The target was a PepSY domain-containing protein from Pseudomonadota.

Target sequence: MTLLALSFGAFASTYDGECTNQPQSKWMSPADVKAKFETQGYSVGKVKTGGSCYEVYAKDKNGKKVELFVNPVDASVVGRAGKK

Starting binder sequence: QNQLQEYYDFLDEMQMVLWDDDAYNEIRRQGVSPQQMRDVIQYLYQDLRELQQNGGDEDSIRLIRNLIRKGRRILRRLQNQ

Structure prediction before any mutation:
Amino acid sequence: MTLLALSFGAFASTYDGECTNQPQSKWMSPADVKAKFETQGYSVGKVKTGGSCYEVYAKDKNGKKVELFVNPVDASVVGRAGKK
Amino acid sequence: QNQLQEYYDFLDEMQMVLWDDDAYNEIRRQGVSPQQMRDVIQYLYQDLRELQQNGGDEDSIRLIRNLIRKGRRILRRLQNQ
Repeated sequence: MTLLALSFGAFASTYDGECTNQPQSKWMSPADVKAKFETQGYSVGKVKTGGSCYEVYAKDKNGKKVELFVNPVDASVVGRAGKK
Repeated sequence: QNQLQEYYDFLDEMQMVLWDDDAYNEIRRQGVSPQQMRDVIQYLYQDLRELQQNGGDEDSIRLIRNLIRKGRRILRRLQNQ
């Protein structure tokens, strides 16, 4: 947790970095977020906290790697890293 | 410019690379050094510890252990170049 606090700024400049203004007490657990994406057909490798977002590292139904920025309150996708 | 951010971006990317069957070829293509591979492996150990302490699911724990084993194998290959 402490190391991530140093990088809550620009987030590699491809995304604004704001997913929610709700406190962490309202957030779903990483395990619940993982389970929700897996019911949608993703294979989730990691759920990581990044500022006010979860970063979900997964493979989609076709096995393609994706990085998703996720609202931790409801698991909605706010943005994605990458270029495609 | 933030060296810490670039370091974590690299670690996160390598975790995804290790997940693929052709990871060694991609690691060679990127020019990853043995020292960098050691850092990736240490990062994965930290993730494993957090999952175990926070009651992470068995599938996630198995995946990380597999990635650590794979990373160690790749490190050995890099050192034999």

All structures and outcomes below are predictions from a structural model, and none was verified by measurement.

## Mutant 1: position 63

The Leu63Trp variant of the binder gained greatly in predicted affinity. In helix 4, leucine had rested against target Gly45 alone, whereas tryptophan also reached the neighbouring Lys46. A glycine leaves a strand's backbone exposed, and a broad ring probably covered this flat patch better. The binder also resettled: its Asp47 gained a salt bridge to target Lys48, while its Asp12 and Asp57 lost theirs. This mutant became the parent sequence, the design on which further swaps were made.

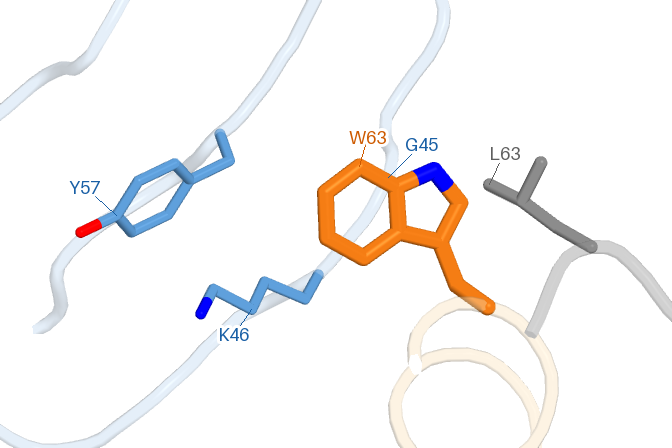
Leu63Trp beside target Gly45, Lys46 and Tyr57, with the old side chain in gray, the new one in orange and target residues in blue. Throughout, dashed lines are the polar contacts of just the one model drawn; a bond that most other predictions lack is treated as absent in the text.

## Mutant 2: positions 60 and 63

Ser60Glu/Trp63Ile was likely, relative to the parent sequence, very detrimental to binding. Ser60, also in helix 4, had lain against target Lys46 and hydrogen-bonded to the backbone of Val47. The mutant could not be placed reliably on the target. Crowding by glutamate or loss of the ring could each have been responsible.

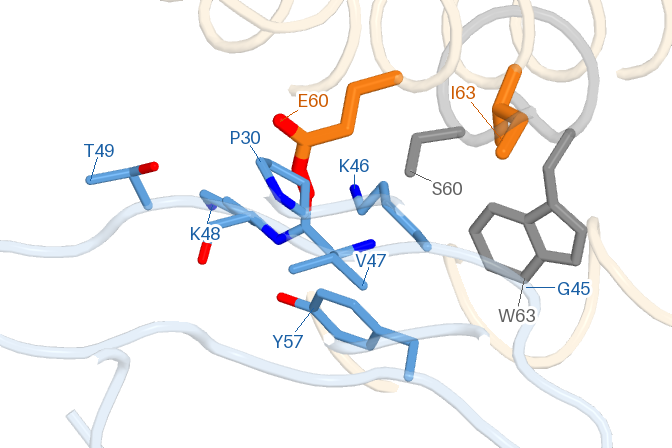
Ser60Glu/Trp63Ile near target Gly45, Lys46 and Val47.

## Mutant 3: positions 15 and 57

When Gln15Asp/Asp57Asn was introduced, the modelled complex was much weaker. Gln15 in helix 1 had hydrogen-bonded to target Lys46 and leaned on Tyr57, while the binder's loop residue Asp57 had touched target Pro30. No dependable binding mode emerged. Aspartate may have been too short to replace Gln15, but the two swaps were not tested separately.

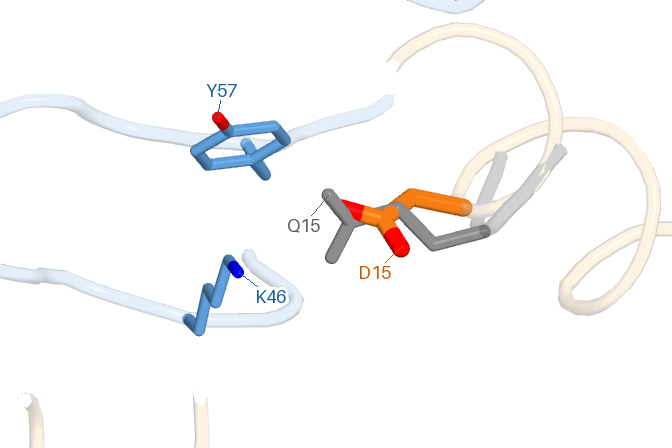
Gln15Asp, overlaid on the parent's pose, with target Lys46 and Tyr57.

## Mutant 4: position 20

The Asp20Asn variant's predicted grip on the target was looser than before. From the loop after helix 1, aspartate had formed salt bridges with target Lys59 and Lys65. Asparagine kept only a hydrogen bond to Lys65, and the binder moved. Because the two side chains are nearly the same size, the negative charge was probably what mattered.

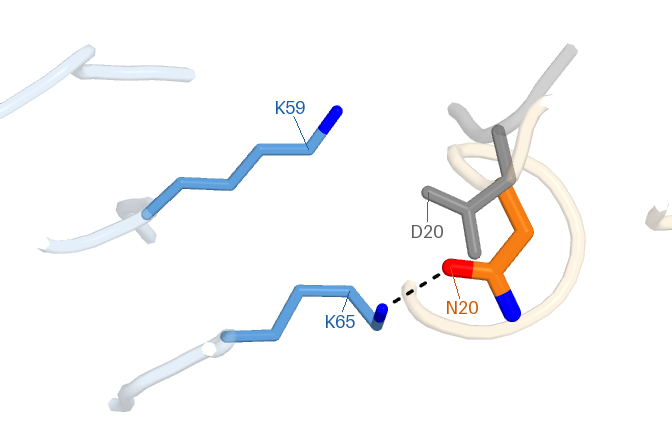
Asp20Asn with target Lys59 and Lys65.

## Mutant 5: positions 1 and 60

The Gln1Arg/Ser60Asn variant lost much of its computed affinity, and its position on the target became uncertain. Gln1, at the binder's tip, had made no lasting contact, so suspicion fell mainly on position 60. Asparagine can also form hydrogen bonds, but it may not have fitted where serine met the backbone of target Val47.

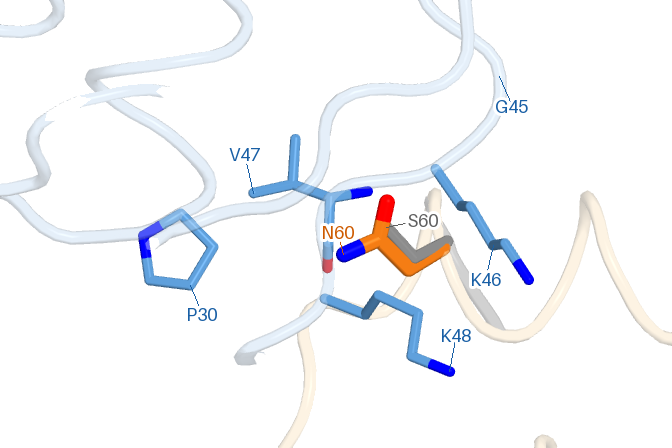
Ser60Asn, overlaid on the parent's pose, near target Lys46, Val47 and Lys48.

## Mutant 6: position 59

Asp59Lys was predicted to be strongly detrimental to binding. This helix 4 aspartate had formed a salt bridge with Lys34 on the target's helix. Lysine still touched Lys34, but an attractive pair had become two positive charges, which probably explained the loss.

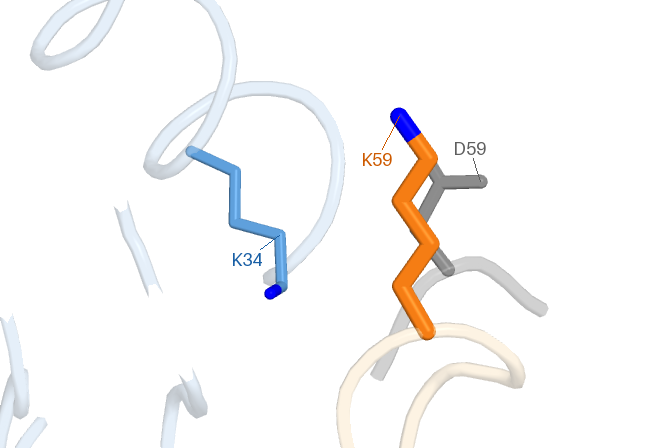
Asp59Lys facing target Lys34.

## Mutant 7: positions 47 and 59

With Asp47Trp/Asp59Ser, the complex was expected to be far weaker. Asp47 in helix 3 had paired with target Lys46 and Lys48, and Asp59 with target Lys34. Neither replacement could form a salt bridge, and no trustworthy arrangement was found. Lost charge was a plausible cause, although tryptophan's bulk may have contributed.

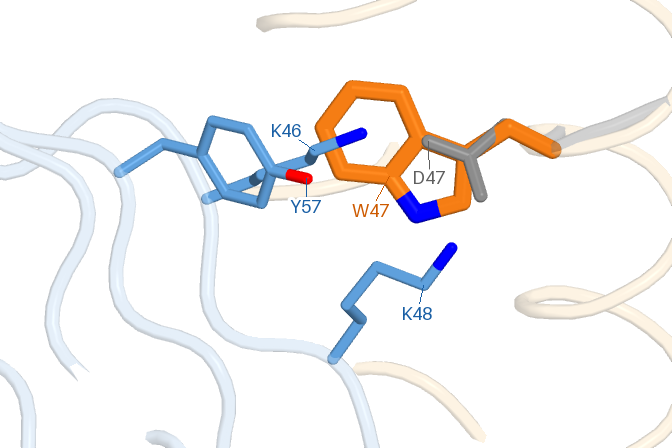
Asp47Trp, overlaid on the parent's pose, with target Lys46, Lys48 and Tyr57.

## Mutant 8: positions 13, 16 and 71

The Glu13Trp/Met16Tyr/Gly71Ala variant had a tighter modelled grip on the target. In helix 1, Glu13 had lacked a steady partner, but tryptophan lay against target Phe8, Phe11 and Lys65. Tyr16 kept methionine's contacts with target Tyr57 and Lys65, added Phe11, and hydrogen-bonded to the backbone of Ala58 and Val66. Tyrosine suits such a site because it combines a nonpolar ring with a polar tip.

Ala71, like the glycine before it, stayed clear of the target, though it may have steadied helix 4. The binder also shifted, bringing its Phe10, Gln30 and Asp57 against target Leu4, Phe8 and Ala31, respectively. No swap could be credited alone, and all three entered the parent sequence.

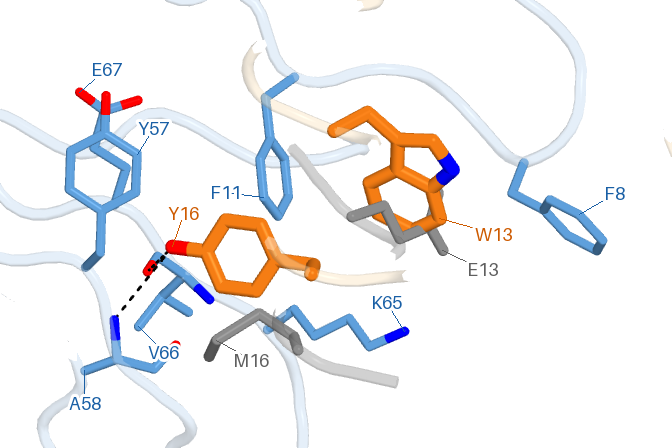
Met16Tyr and Glu13Trp among target Phe8, Phe11, Tyr57, Ala58, Lys65 and Val66.

## Mutant 9: positions 36 and 47

The Gln36Asn/Asp47Pro variant suffered a large drop in predicted affinity and had no well-defined docking position. Both sites lay in helix 3, where Gln36 had held no stable contact. Proline removed the charge that paired with target Lys46 and Lys48, and it may also have distorted the helix.

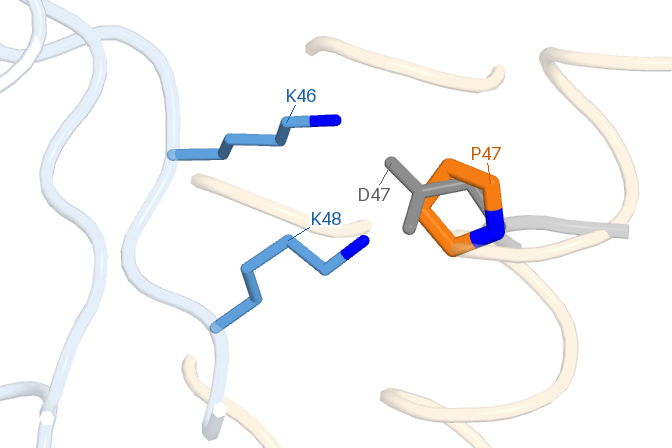
Asp47Pro, overlaid on the parent's pose, with target Lys46 and Lys48.

## Mutant 10: position 60

Ser60Arg was likely very harmful to binding, and the model could no longer seat the binder with confidence. This single swap showed that position 60 was sensitive by itself. Arginine brought a long, positive side chain to where serine had nestled against target Lys46 and the Val47 backbone. Repulsion was possible, but crowding would also fit the earlier results with glutamate and asparagine.

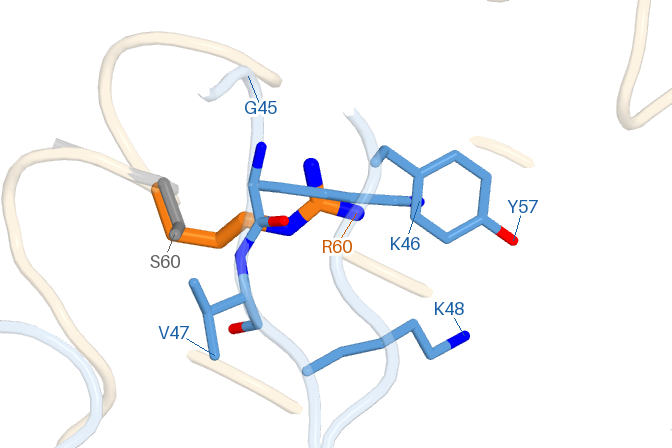
Ser60Arg, overlaid on the parent's pose, near target Lys46, Val47 and Lys48.

## Mutant 11: positions 7, 47 and 60

When Tyr7Leu/Asp47Gln/Ser60Asp was introduced, the computed complex was much weaker, with no reliable geometry. Tyr7 in helix 1 had not engaged the target steadily. Glutamine removed the charge facing target Lys46 and Lys48, and aspartate replaced the serine hydroxyl by the Val47 backbone. Moving the acid from position 47 to 60 did not appear to compensate.

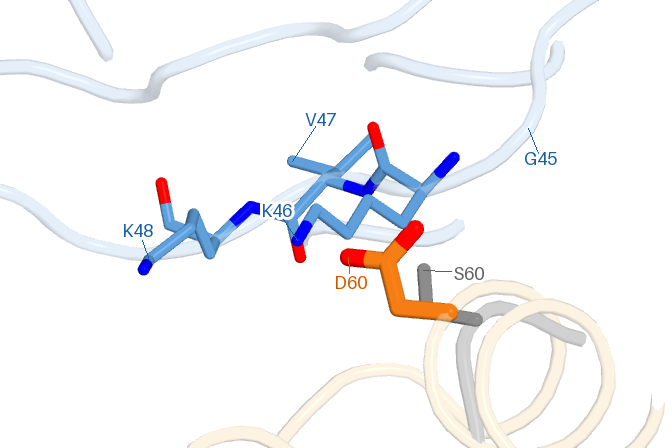
Ser60Asp, overlaid on the parent's pose, near target Lys46, Val47 and Lys48.

## Mutant 12: positions 5, 6 and 30

The Gln5Lys/Glu6Trp/Gln30Asn variant's hold on the target was predicted to loosen. In helix 1, Gln5 had hydrogen-bonded to target Thr14 and Glu6 had grazed Ala5, while Gln30 in helix 2 had touched target Phe8. None of the replacements found a lasting partner, and the binder shifted, parting its Phe10 from target Leu4. Which loss mattered was unclear.

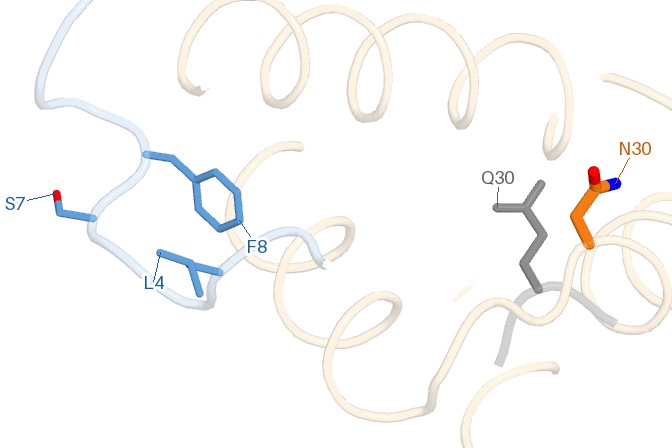
Gln30Asn near target Leu4, Ser7 and Phe8.

## Mutant 13: positions 16 and 60

The Tyr16Arg/Ser60Leu variant was computed to lose affinity heavily, and its placement was doubtful. Both original residues had hydrogen-bonded to the target's backbone, Tyr16 at Ala58 and Val66, and Ser60 at Val47. Arginine brought positive charge to a site beside target Lys65, and leucine had no hydroxyl to offer. Either could have been costly.

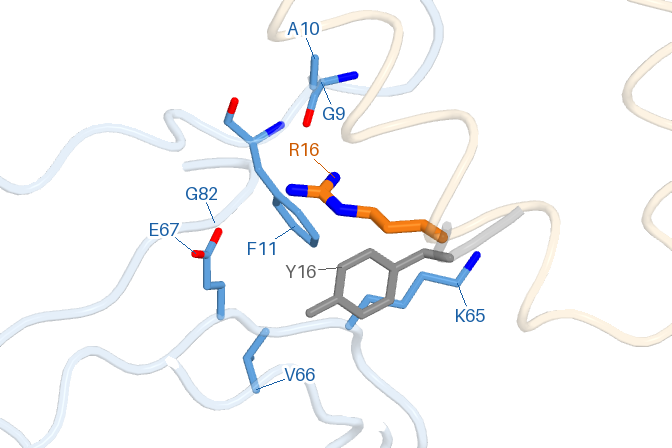
Tyr16Arg, overlaid on the parent's pose, near target Phe11, Lys65, Val66 and Glu67.

## Mutant 14: positions 30 and 47

Gln30Met/Asp47Glu was likely beneficial for binding the target. Glu47 retained the salt bridges to target Lys46 and Lys48 with a longer side chain, whereas Met30 gave up glutamine's contact with target Phe8. As the binder resettled, its Trp13 gained target Lys84 but left Phe8, and its Phe10 and Tyr16 parted from target Leu4 and Phe11.

The contacts did not clearly explain the gain, though they suggested that touching the target's N-terminal segment at these points was dispensable. Both swaps joined the parent sequence.

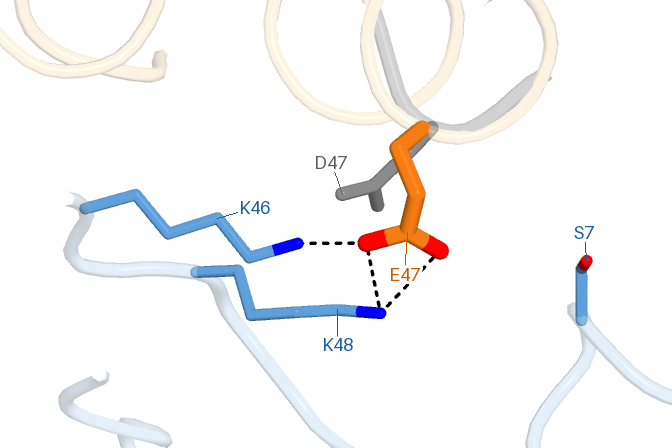
Asp47Glu, with the previous binder overlaid on the new pose, beside target Lys46 and Lys48.

## Mutant 15: positions 13 and 63

With Trp13Glu/Trp63Leu, which restored two starting residues, the predicted complex was far weaker. Glu13 kept neither of tryptophan's contacts with target Lys65 and Lys84, and Leu63 reached target Gly45 but not Lys46. Elsewhere, the binder's Tyr16 lost its hydrogen bond to target Ala58, and its Asp12 and Asp57 drew back from target Tyr57 and Ala31. The result agreed with the first mutant on the value of Trp63, but did not isolate Trp13.

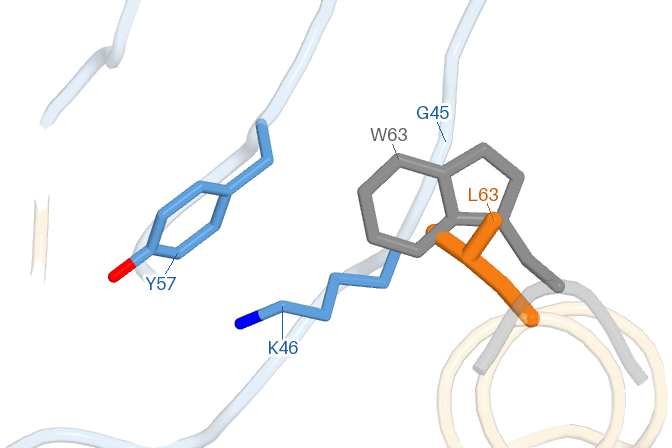
Trp63Leu beside target Gly45, Lys46 and Tyr57.

## Mutant 16: positions 12, 42 and 55

The Asp12Gln/Gln42Glu/Gly55Thr variant's modelled grip was looser than before. In helix 1, Gln12 kept the hydrogen bond to target Tyr57 and removed a like-charge encounter with Glu67, but no longer sat snugly against the tyrosine. Glu42 in helix 3 lost a faint contact with target Met1. In the loop, Thr55 met target Pro30 more fully than glycine had, while the binder's Asp57 lost target Ala31. Any benefit from easing the repulsion was apparently outweighed.

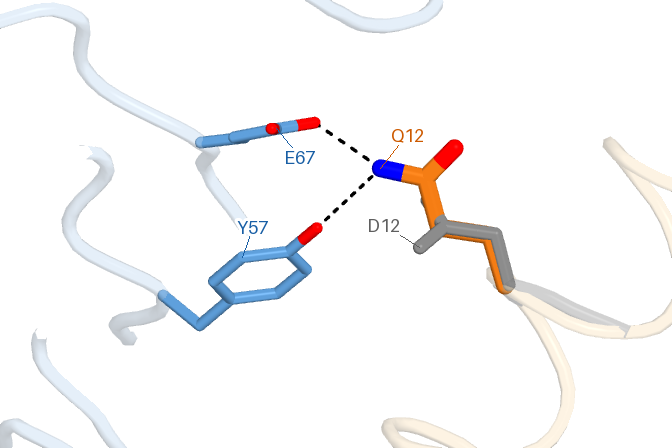
Asp12Gln, with the parent binder overlaid on the new pose, beside target Tyr57 and Glu67.

## Mutant 17: positions 50, 59 and 63

The Glu50Thr/Asp59Glu/Trp63Tyr variant lost a great deal of predicted affinity and could not be docked convincingly. Threonine removed the helix 3 acid that had paired with target Lys48. The other swaps kept an acid for target Lys34 and a ring for Gly45 and Lys46, but changed their dimensions. The three effects could not be separated.

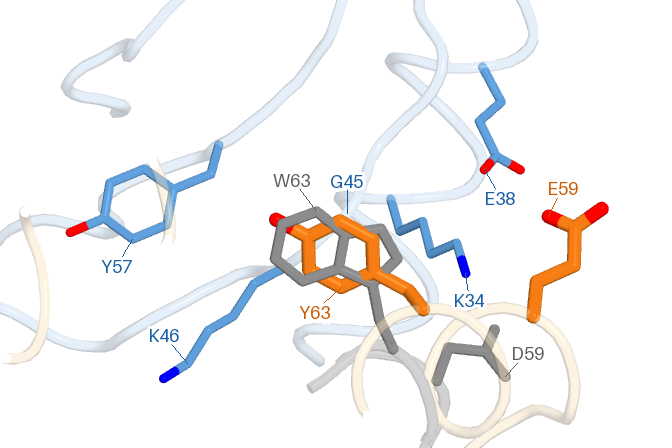
Trp63Tyr and Asp59Glu near target Lys34, Gly45 and Lys46.

## What the predictions favored

The best design was mutant 14, carrying Glu13Trp/Met16Tyr/Gln30Met/Asp47Glu/Leu63Trp/Gly71Ala. It was predicted to bind far better than the starting binder, with a confidently modelled interface.

Final binder sequence: QNQLQEYYDFLDWMQYVLWDDDAYNEIRRMGVSPQQMRDVIQYLYQELRELQQNGGDEDSIRWIRNLIRKARRILRRLQNQ

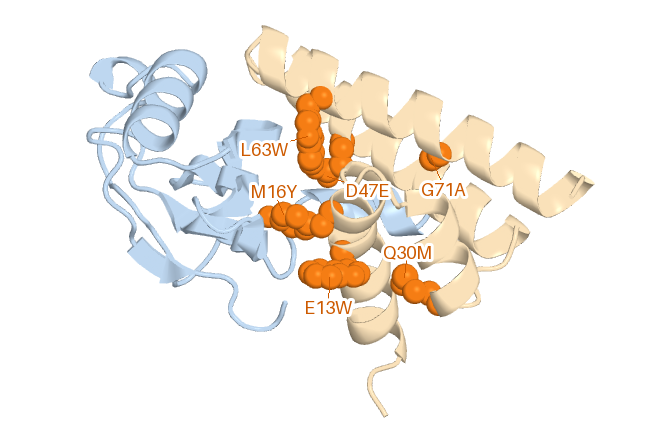
The final complex, with the target in pale blue, the binder in pale orange and side chains that differ from the start as orange spheres.

On this lysine-rich target, the predictions favored acids at the lysines' tips and aromatic rings along their stems. The binder's acids were Asp20 for target Lys59 and Lys65, Glu47 for Lys46 and Lys48, Glu50 for Lys48, and Asp59 for Lys34. Single swaps supported the need for negative charge at positions 20 and 59.

Among the binder's rings, Trp63 over target Gly45 and Lys46 had the clearest support. Trp13 lay along target Lys65 and Lys84, and Tyr16 met target Tyr57 and Lys65 while hydrogen-bonding to the backbone. Trp19, which was never varied, covered target Ser43 to Gly45, Ala58 and Lys59.

Polar side chains completed the fit, with binder Asp12 bonding to target Tyr57, Gln15 to Lys46, and the small Ser60 to the Val47 backbone. The predictions argued against enlarging Ser60, shrinking Trp63, and neutralizing or reversing the acids that faced the target's lysines.